The target is a nuclear transport factor 2 family protein.

Target sequence: MSSAPPMTSTPSTSSTAPTTSAAAAKTTAGAIKRMEDLLHALGRGDLKTLCVIAGPAMKKAEAEGVGSCEKAFTGMLSMISAKQKSALRTATVDPAKVATHGGKVEVPASAIRASVTFTEAELGDTVLEYQGDNWYVVD

Starting binder: QNLETYRVDAKIDGKDHRFRIVYDADTKKAKLLSADKPIPKDLVVLFAFERKGDQIPVVIDANGDVVAIPRDKPSAAEAMLFGPGGPKVTKQ

Predicted starting complex, target first:
């Protein structure tokens, strides 16, 4: 009954790497999980994971003069508090506040559920796009 | 001429930093006027300020070089980088 064969991101799942998760699903729920993975990585200071998930967006930012992905996230992480990092490690996304448009998923700051409130100026609107095998932050 | 001076108060690795920048609205370029402490190596200071409805992201590196990226709407990466814990920016 697979209701949507395109919802599976990997055509050959029986022999694939175990790193493919619910975030690999080409669905809004998969994008939400990917966004939660990003927030949790941000709270952990996990530069490798951050730069994988936000790779496309950070390439654009680097071209504009922000610096390398690792350097930029190191700078951002050096300016947030331990309380903010802790809040990010357990943050979730309210699916009712997420918008899907033309193959992209937009997660506004108001959709972030965390032990501290993050304003739009603090997190902005995150846009994810499915690219090949997973959802990535673009722009 | 259209020069505006901004004070930037940031907390970096728990330590208070104060920068002053000048922004030239005609050329859309910024310069670092002063910093009370050196910026730690291997990172950049990221902040944004609003000017006449535009969001102006700014990056200061450890060498003191400043890049301003004026635009109507920040990209997703810019919003993520400039949001949490962002410096306090005060026009002088």
């Amino acid at each position: 009954m697979s209701s949507a064969p395109p919802m599976t991101s990997t055509p050959s799942t029986s022999s694939t790497a175990p790193t493919t998760s619910a975030a690999a699903a080409k669905t809004t729920a998969g994008a939400i999980k990917r966004m939660e993975d990003l927030l949790h990585a941000l709270g952990r200071g996990d530069l490798k994971t951050l730069c994988v998930i936000a790779g496309p967006a950070m390439k654009k930012a680097e071209a504009e003069g922000v610096g390398s992905c690792e350097k930029a996230f190191t700078g951002m992480l050096s300016m947030i508090s331990a309380k903010q990092k802790s809040a990010l490690r357990t943050a979730t996304v309210d699916p009712a506040k997420v918008a899907t448009h033309g193959g992209k998923v937009e997660v506004p700051a108001s959709a972030i559920r965390a032990s501290v409130t993050f304003t739009e100026a603090e997190l902005g609107d995150t846009v994810l796009e499915y690219q090949g095998d997973n959802w990535y932050v673009v722009d | 001429q259209n020069l505006e001076t901004y004070r930037v108060d940031a907390k970096i690795d728990g330590k208070d930093h104060r920068f002053r920048i000048v922004y030239d609205a005609d050329t859309k370029k910024a310069k670092l006027l002063s910093a009370d402490k050196p910026i730690p190596k291997d990172l950049v200071v990221l902040f944004a300020f609003e000017r006449k409805g535009d969001q102006i992201p700014v990056v200061i590196d450890a060498n003191g070089d400043v890049v301003a990226i004026p635009r109507d709407k920040p990209s997703a990466a810019e919003a993520m980088l400039f949001g949490p814990g962002g410096p306090k920016v005060t026009k002088q």

The structures and effects on binding described here come from a structural model, so they are plausible predictions that no experiment has checked.

The first mutant, p.Pro74Lys, is predicted to bind more weakly than the starting binder. Pro74 sits in a binder loop without any lasting target contact, and with lysine there the model cannot place the binder reliably. The contacts don't explain this, though proline may stiffen the loop leading into the binder's helix. The starting design remains the current lead.

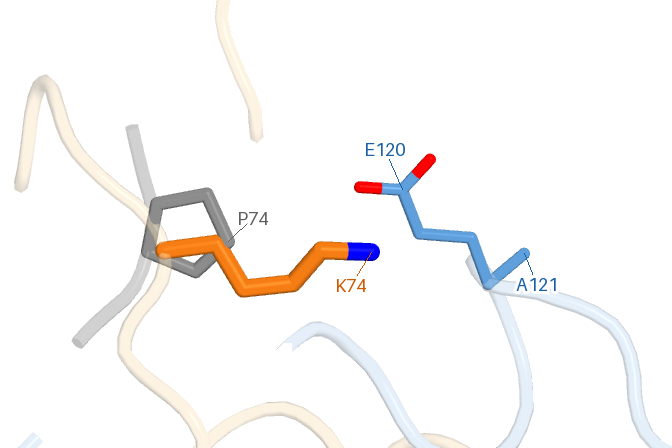
p.Pro74Lys near target Glu120 and Ala121, with the old side chain in gray, the new one in orange and target residues in blue. The close-ups each come from a single predicted structure, whose polar contacts are dashed; only those that persist from model to model count as bonds in the text.

With p.Lys11Arg/p.Leu81Arg, predicted binding is much weaker, and the pair is dropped. Lys11, on the binder's first strand, only grazes target Ser78 and Met79, whereas Leu81, on its helix, rests against target Met58, Ala72 and Phe73. The mutant's pose is uncertain. Putting a charge into that nonpolar patch is the likelier problem, but the two mutations are not tested separately.

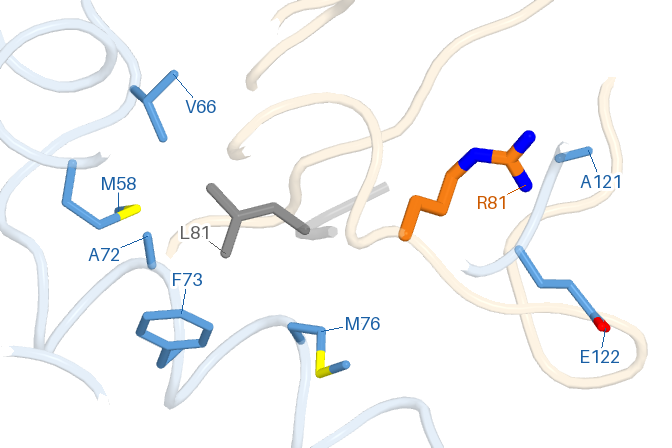
p.Leu81Arg laid onto the earlier design's pose, with target Met58, Ala72 and Phe73 among the residues drawn.

p.Ala77Lys is predicted to bind far more weakly and is not kept. Ala77 lies on the binder helix, against Ala57 of a target helix, and the lysine version yields no trustworthy complex. Two alanines let helices approach closely, so a long, charged side chain probably has too little room.

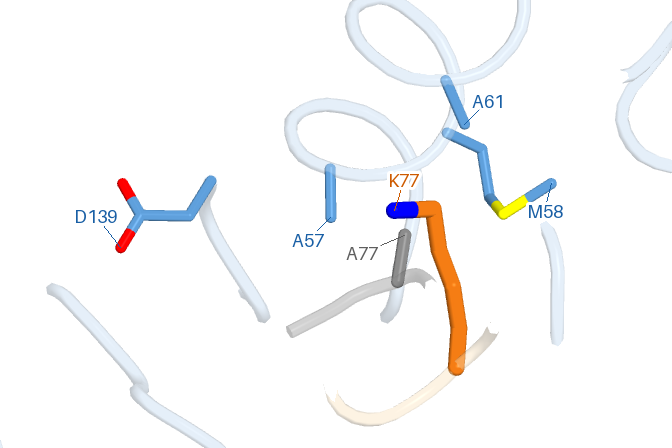
p.Ala77Lys laid onto the earlier design's pose, beside target Ala57, Met58, Ala61 and Asp139.

The double mutant p.Leu43Asp/p.Gly83Ala is also expected to bind much more weakly, so the lead stands. Binder loop residue Leu43 lies over target Thr74 and Gly75, while Gly83 in the binder helix just brushes target Ala121 and Glu122. No convincing pose survives the change. Aspartate may be costly to shield from water, or the added methyl may crowd a spot that suits glycine, and this mutant cannot tell us which.

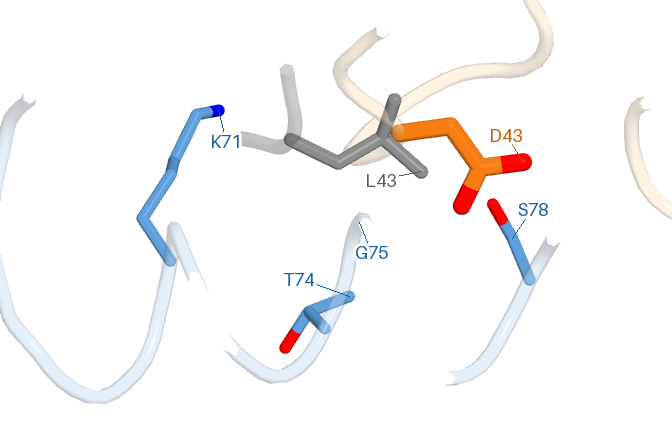
p.Leu43Asp with target Lys71, Thr74, Gly75 and Ser78.

p.Pro84Met is predicted to bind more tightly and becomes the current lead. In the loop after the binder helix, Pro84 touches target Met76 and Glu122. Methionine reaches a hydrophobic cluster made of target Leu42, Ile80, Leu88, Phe118 and Leu123, and its long, flexible side chain presumably fills space that the proline ring cannot. Elsewhere, binder Phe82 gains contact with target Val66, and binder Leu43 slips off target Gly75.

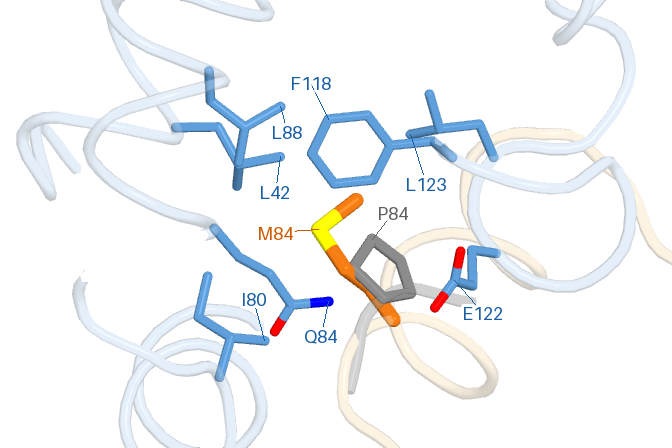
p.Pro84Met among target residues including Leu42, Ile80, Leu88, Phe118 and Leu123.

On this new background, p.Leu81Tyr gives far weaker predicted binding and is discarded. Leucine fits against target Met58, Ala72 and Phe73, but with tyrosine the model finds no dependable arrangement. The site seems intolerant of extra bulk or a polar tip, which would also fit the earlier mutant carrying arginine here.

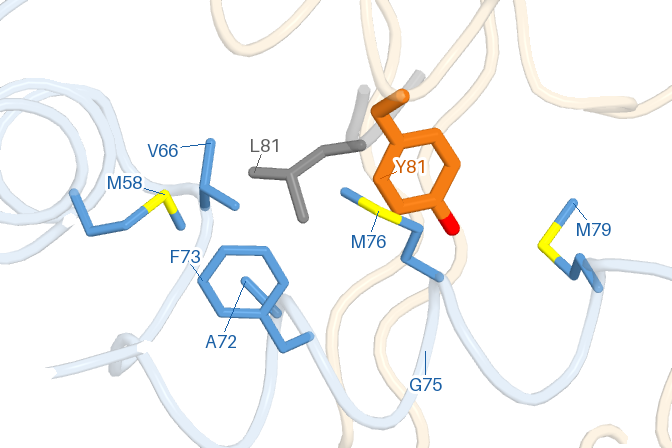
p.Leu81Tyr with target Met58, Ala72, Phe73 and neighboring residues.

p.Met84Arg is predicted to bind much more weakly, so methionine stays. The lead's Met84 nestles among target Leu42, Ile80, Leu88, Phe118 and Leu123, while the arginine mutant cannot be positioned with confidence. Length alone is evidently not enough, probably because these nonpolar side chains offer nothing to compensate a buried charge.

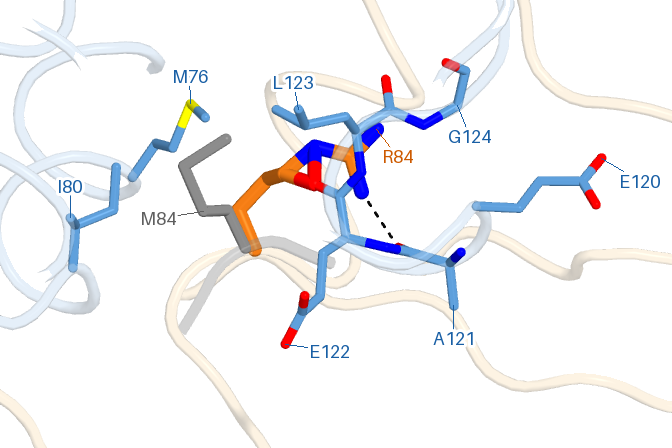
p.Met84Arg near target Met76, Ile80 and the stretch from Glu120 to Gly124.

For p.Leu43Ile the prediction is tighter binding, and this mutant takes over as the lead. Leucine at this binder loop position now touches only target Thr74, and isoleucine covers Gly75 as well. Next door, binder Val44 gains a backbone-to-backbone hydrogen bond with target Lys71 and settles against Ala72. Isoleucine branches closer to the main chain, which may hold the loop in a shape that suits the target helix while keeping the contact nonpolar.

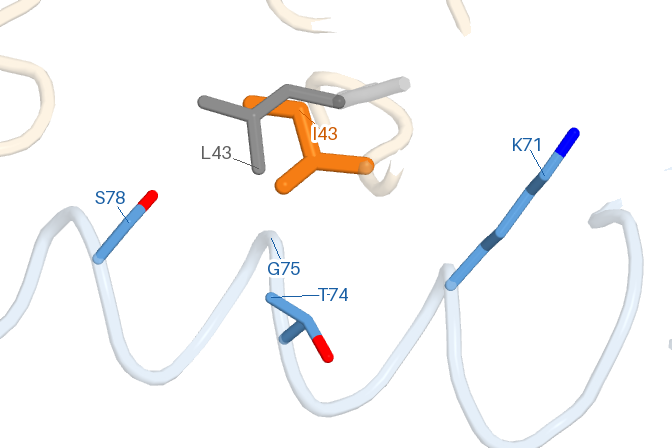
p.Leu43Ile against target Lys71, Thr74, Gly75 and Ser78.

p.Val67Ala is predicted to bind about as tightly as the current lead and is not adopted. Val67, on a binder strand, skims target Glu64 and Gly65, and alanine keeps only the faint touch on Gly65. Binder Met84 also picks up target Met76. Such a marginal side chain apparently has little to lose by shrinking.

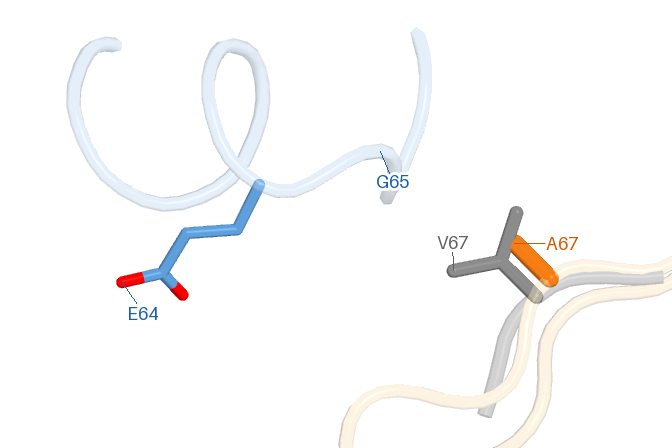
p.Val67Ala beside target Glu64 and Gly65.

p.Ala48Met/p.Ala76Gly is predicted to bind much more tightly, and both mutations pass into the lead. Binder strand residue Ala48 has no persistent target contact, and methionine only just reaches target Ala121. In the binder helix, Ala76 leans on target Thr126, whereas glycine lightly touches target Leu123, Gly124, Asp125, Thr126 and Asp139. Losing the methyl may let the helix sit closer to the target's strands. These light contacts hardly account for so large a gain, however, and neither mutation can be credited alone.

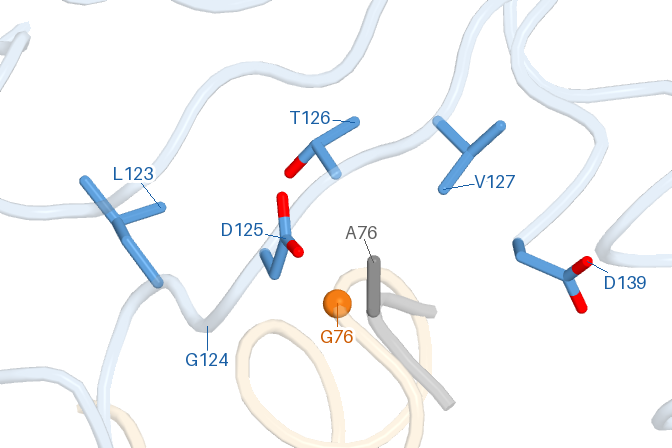
p.Ala76Gly facing target Leu123 through Val127, and Asp139.

Predicted binding is far weaker for p.Met80Tyr/p.Phe82Met, which is set aside. Both positions are on the binder helix. Met80 contacts target Leu38, Leu42 and Leu123, and tyrosine loses Leu38. Phe82 lies against target Val66, and methionine finds no regular partner. Binder Ser75 and Ala79 also lose target Asp139 and Leu123, respectively. New contacts, including a hydrogen bond from the binder's Gly76 backbone to target Asp139, do not compensate. The helix probably seats less well, though either mutation could be responsible.

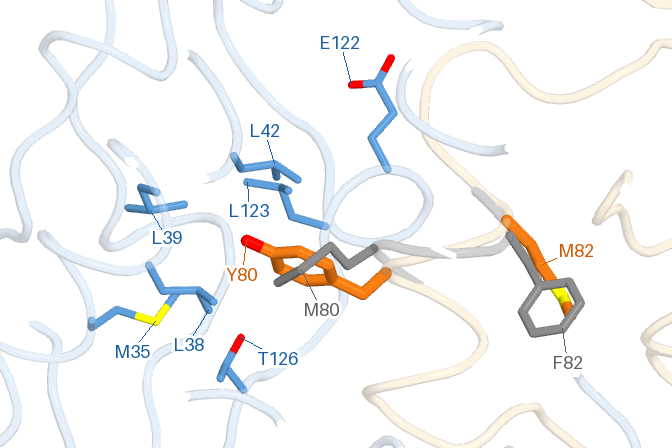
p.Met80Tyr/p.Phe82Met, with target Leu38, Leu42 and Leu123 among the residues drawn.

The reversion p.Met84Pro is predicted to bind more weakly, leaving the lead as it is. In the current lead, Met84 contacts target Ile80, Phe118, Glu122 and Leu123. Proline falls back to target Met76 and Glu122, and binder Phe82 loses target Val66. This mirrors the forward mutation and supports the idea that nonpolar reach matters here.

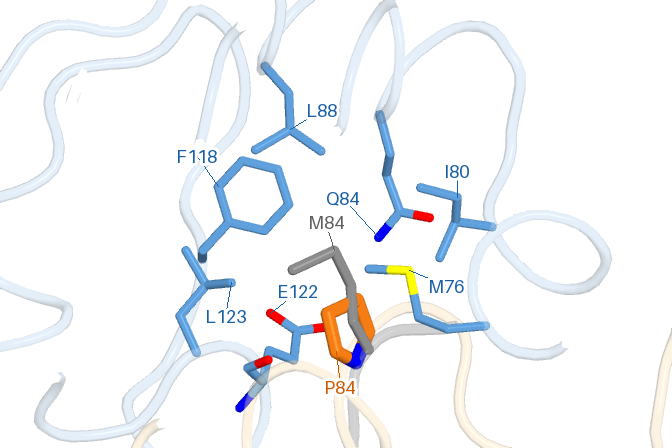
p.Met84Pro with target Met76, Ile80, Phe118, Glu122, Leu123 and nearby residues.

p.Leu46Trp is expected to bind far more weakly and goes no further. Leu46, on a binder strand, touches target Ala72. Tryptophan keeps that contact and adds target Val66, but binder Phe82 loses Val66 and binder Ala79 loses target Leu123. The big ring likely displaces the binder helix, so a residue can gain contacts of its own at the expense of the wider interface.

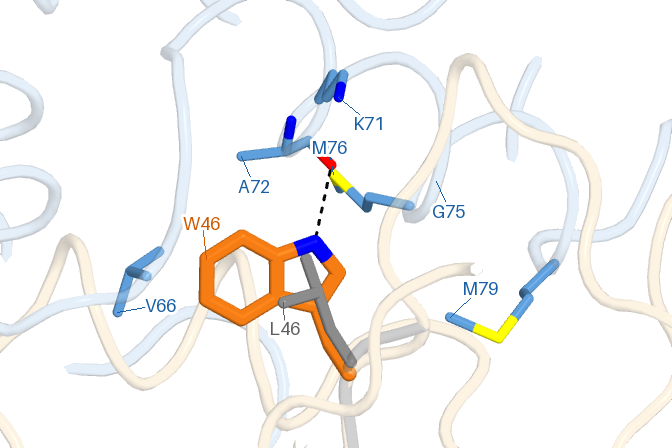
p.Leu46Trp near target Val66, Ala72 and surrounding helix residues.

With p.Pro87Ile, predicted binding is essentially unchanged, and the lead keeps proline. Either side chain at this binder loop position rests on target Met79. The mutant adds hydrogen bonds from the binder's Met84 backbone to target Gln84 and between the backbones of binder Gly86 and target Met79. These bring no net benefit, perhaps because they merely replace bonds to water.

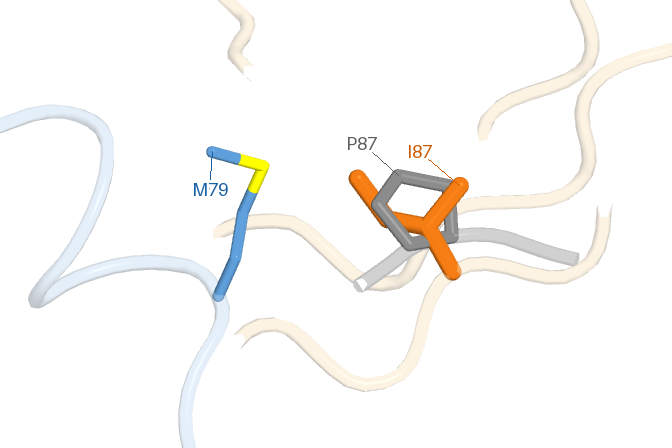
p.Pro87Ile against target Met79.

p.Gly76Arg is predicted to bind much more weakly, so glycine is retained. Where glycine lightly touches the target from Leu123 to Thr126 and at Asp139, arginine forms a salt bridge with target Glu106 and presses on Asp125, Val127 and Asp139. That sounds attractive, but binder Ser75 loses target Asp139 and binder Ala79 loses target Leu123, while binder Met84 gains target Met76. The large side chain probably props the start of the helix away from the target, costing more than the charge pair returns.

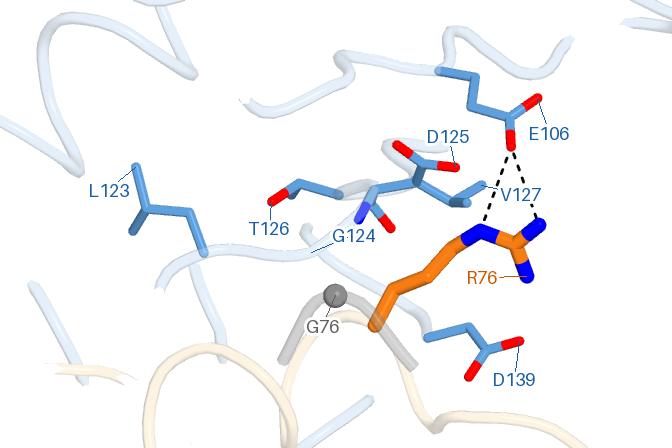
p.Gly76Arg with target Glu106, Asp125, Val127, Asp139 and their neighbors.

p.Asp13Tyr/p.Ile69Asn is predicted to bind about as well as the lead and is not carried forward. Both are binder loop positions. Tyr13 preserves Asp13's backbone hydrogen bond with target Ser78 and adds packing against it. Asn69 trades isoleucine's packing on target Glu64 for a hydrogen bond to that residue's backbone, and the binder's Lys41 backbone gains a bond to target Lys71. Both positions may be tolerant, or their effects may cancel.

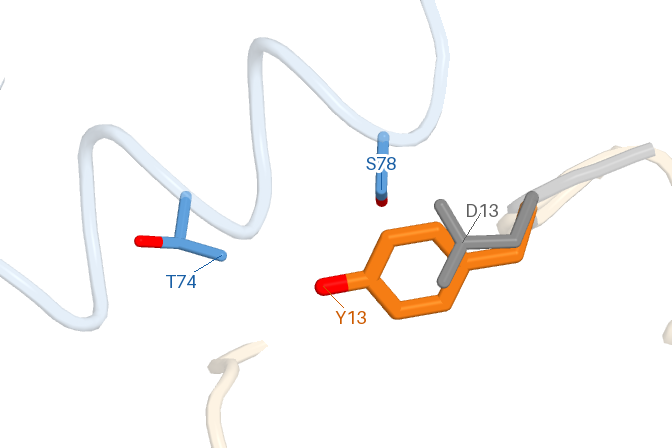
p.Asp13Tyr beside target Thr74 and Ser78.

p.Val45Thr is predicted to bind more weakly and is left out. Binder strand residue Val45 makes only glancing contact with target Met79, which threonine does not maintain. The backbone hydrogen bond between binder Val44 and target Lys71 disappears too. Threonine has nearly valine's shape, so its polarity may be what unsettles this stretch.

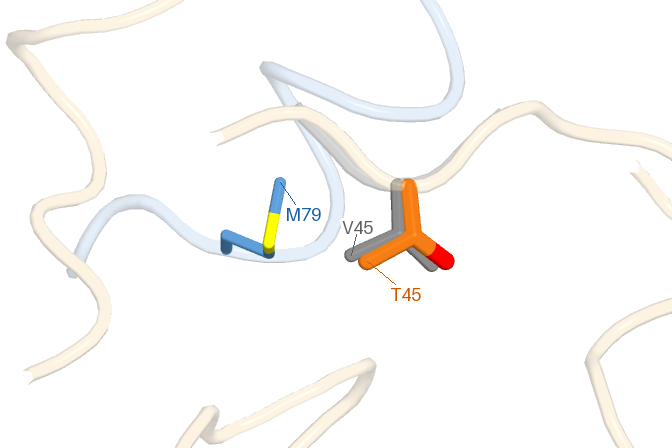
p.Val45Thr near target Met79.

The best design overall carries p.Leu43Ile/p.Ala48Met/p.Ala76Gly/p.Pro84Met. It is predicted to bind far more tightly than the starting binder, with a confidently modelled interface.

Final binder: QNLETYRVDAKIDGKDHRFRIVYDADTKKAKLLSADKPIPKDIVVLFMFERKGDQIPVVIDANGDVVAIPRDKPSGAEAMLFGMGGPKVTKQ

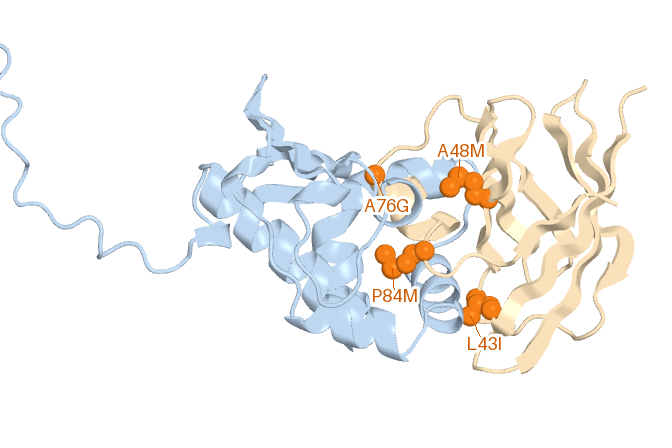
The final complex, with the target in pale blue, the binder in pale orange and side chains that differ from the start as orange spheres.

For this target, the predictions favor a closely seated binder helix with well-fitted nonpolar side chains in and around it. Binder Met80 meets target Leu38, Leu42 and Leu123, Leu81 meets Met58, Ala72 and Phe73, and Phe82 covers Val66. Just past the helix, position 84 does best with methionine, long and uncharged, reaching target Ile80, Phe118 and Leu123. The start of the helix favors small residues, with glycine at 76 (gained together with Met48) and alanine at 77. Alongside it, binder Ile43, Val45 and Leu46 provide medium-sized hydrophobic groups for the target helix running from Lys71 to Met79, and the Val44 backbone bonds to target Lys71. Binder positions 67 and 87, and 13 and 69 when changed together, accept the substitutions tried without a predicted gain.

The predictions argue against charge in the hydrophobic sites, bulky rings at binder positions 46 and 81, long side chains at 76 and 77, a polar group at 45, and swapping Pro74 for lysine. An extra hydrogen bond or salt bridge is not expected to help if it comes at the cost of the helix's close fit.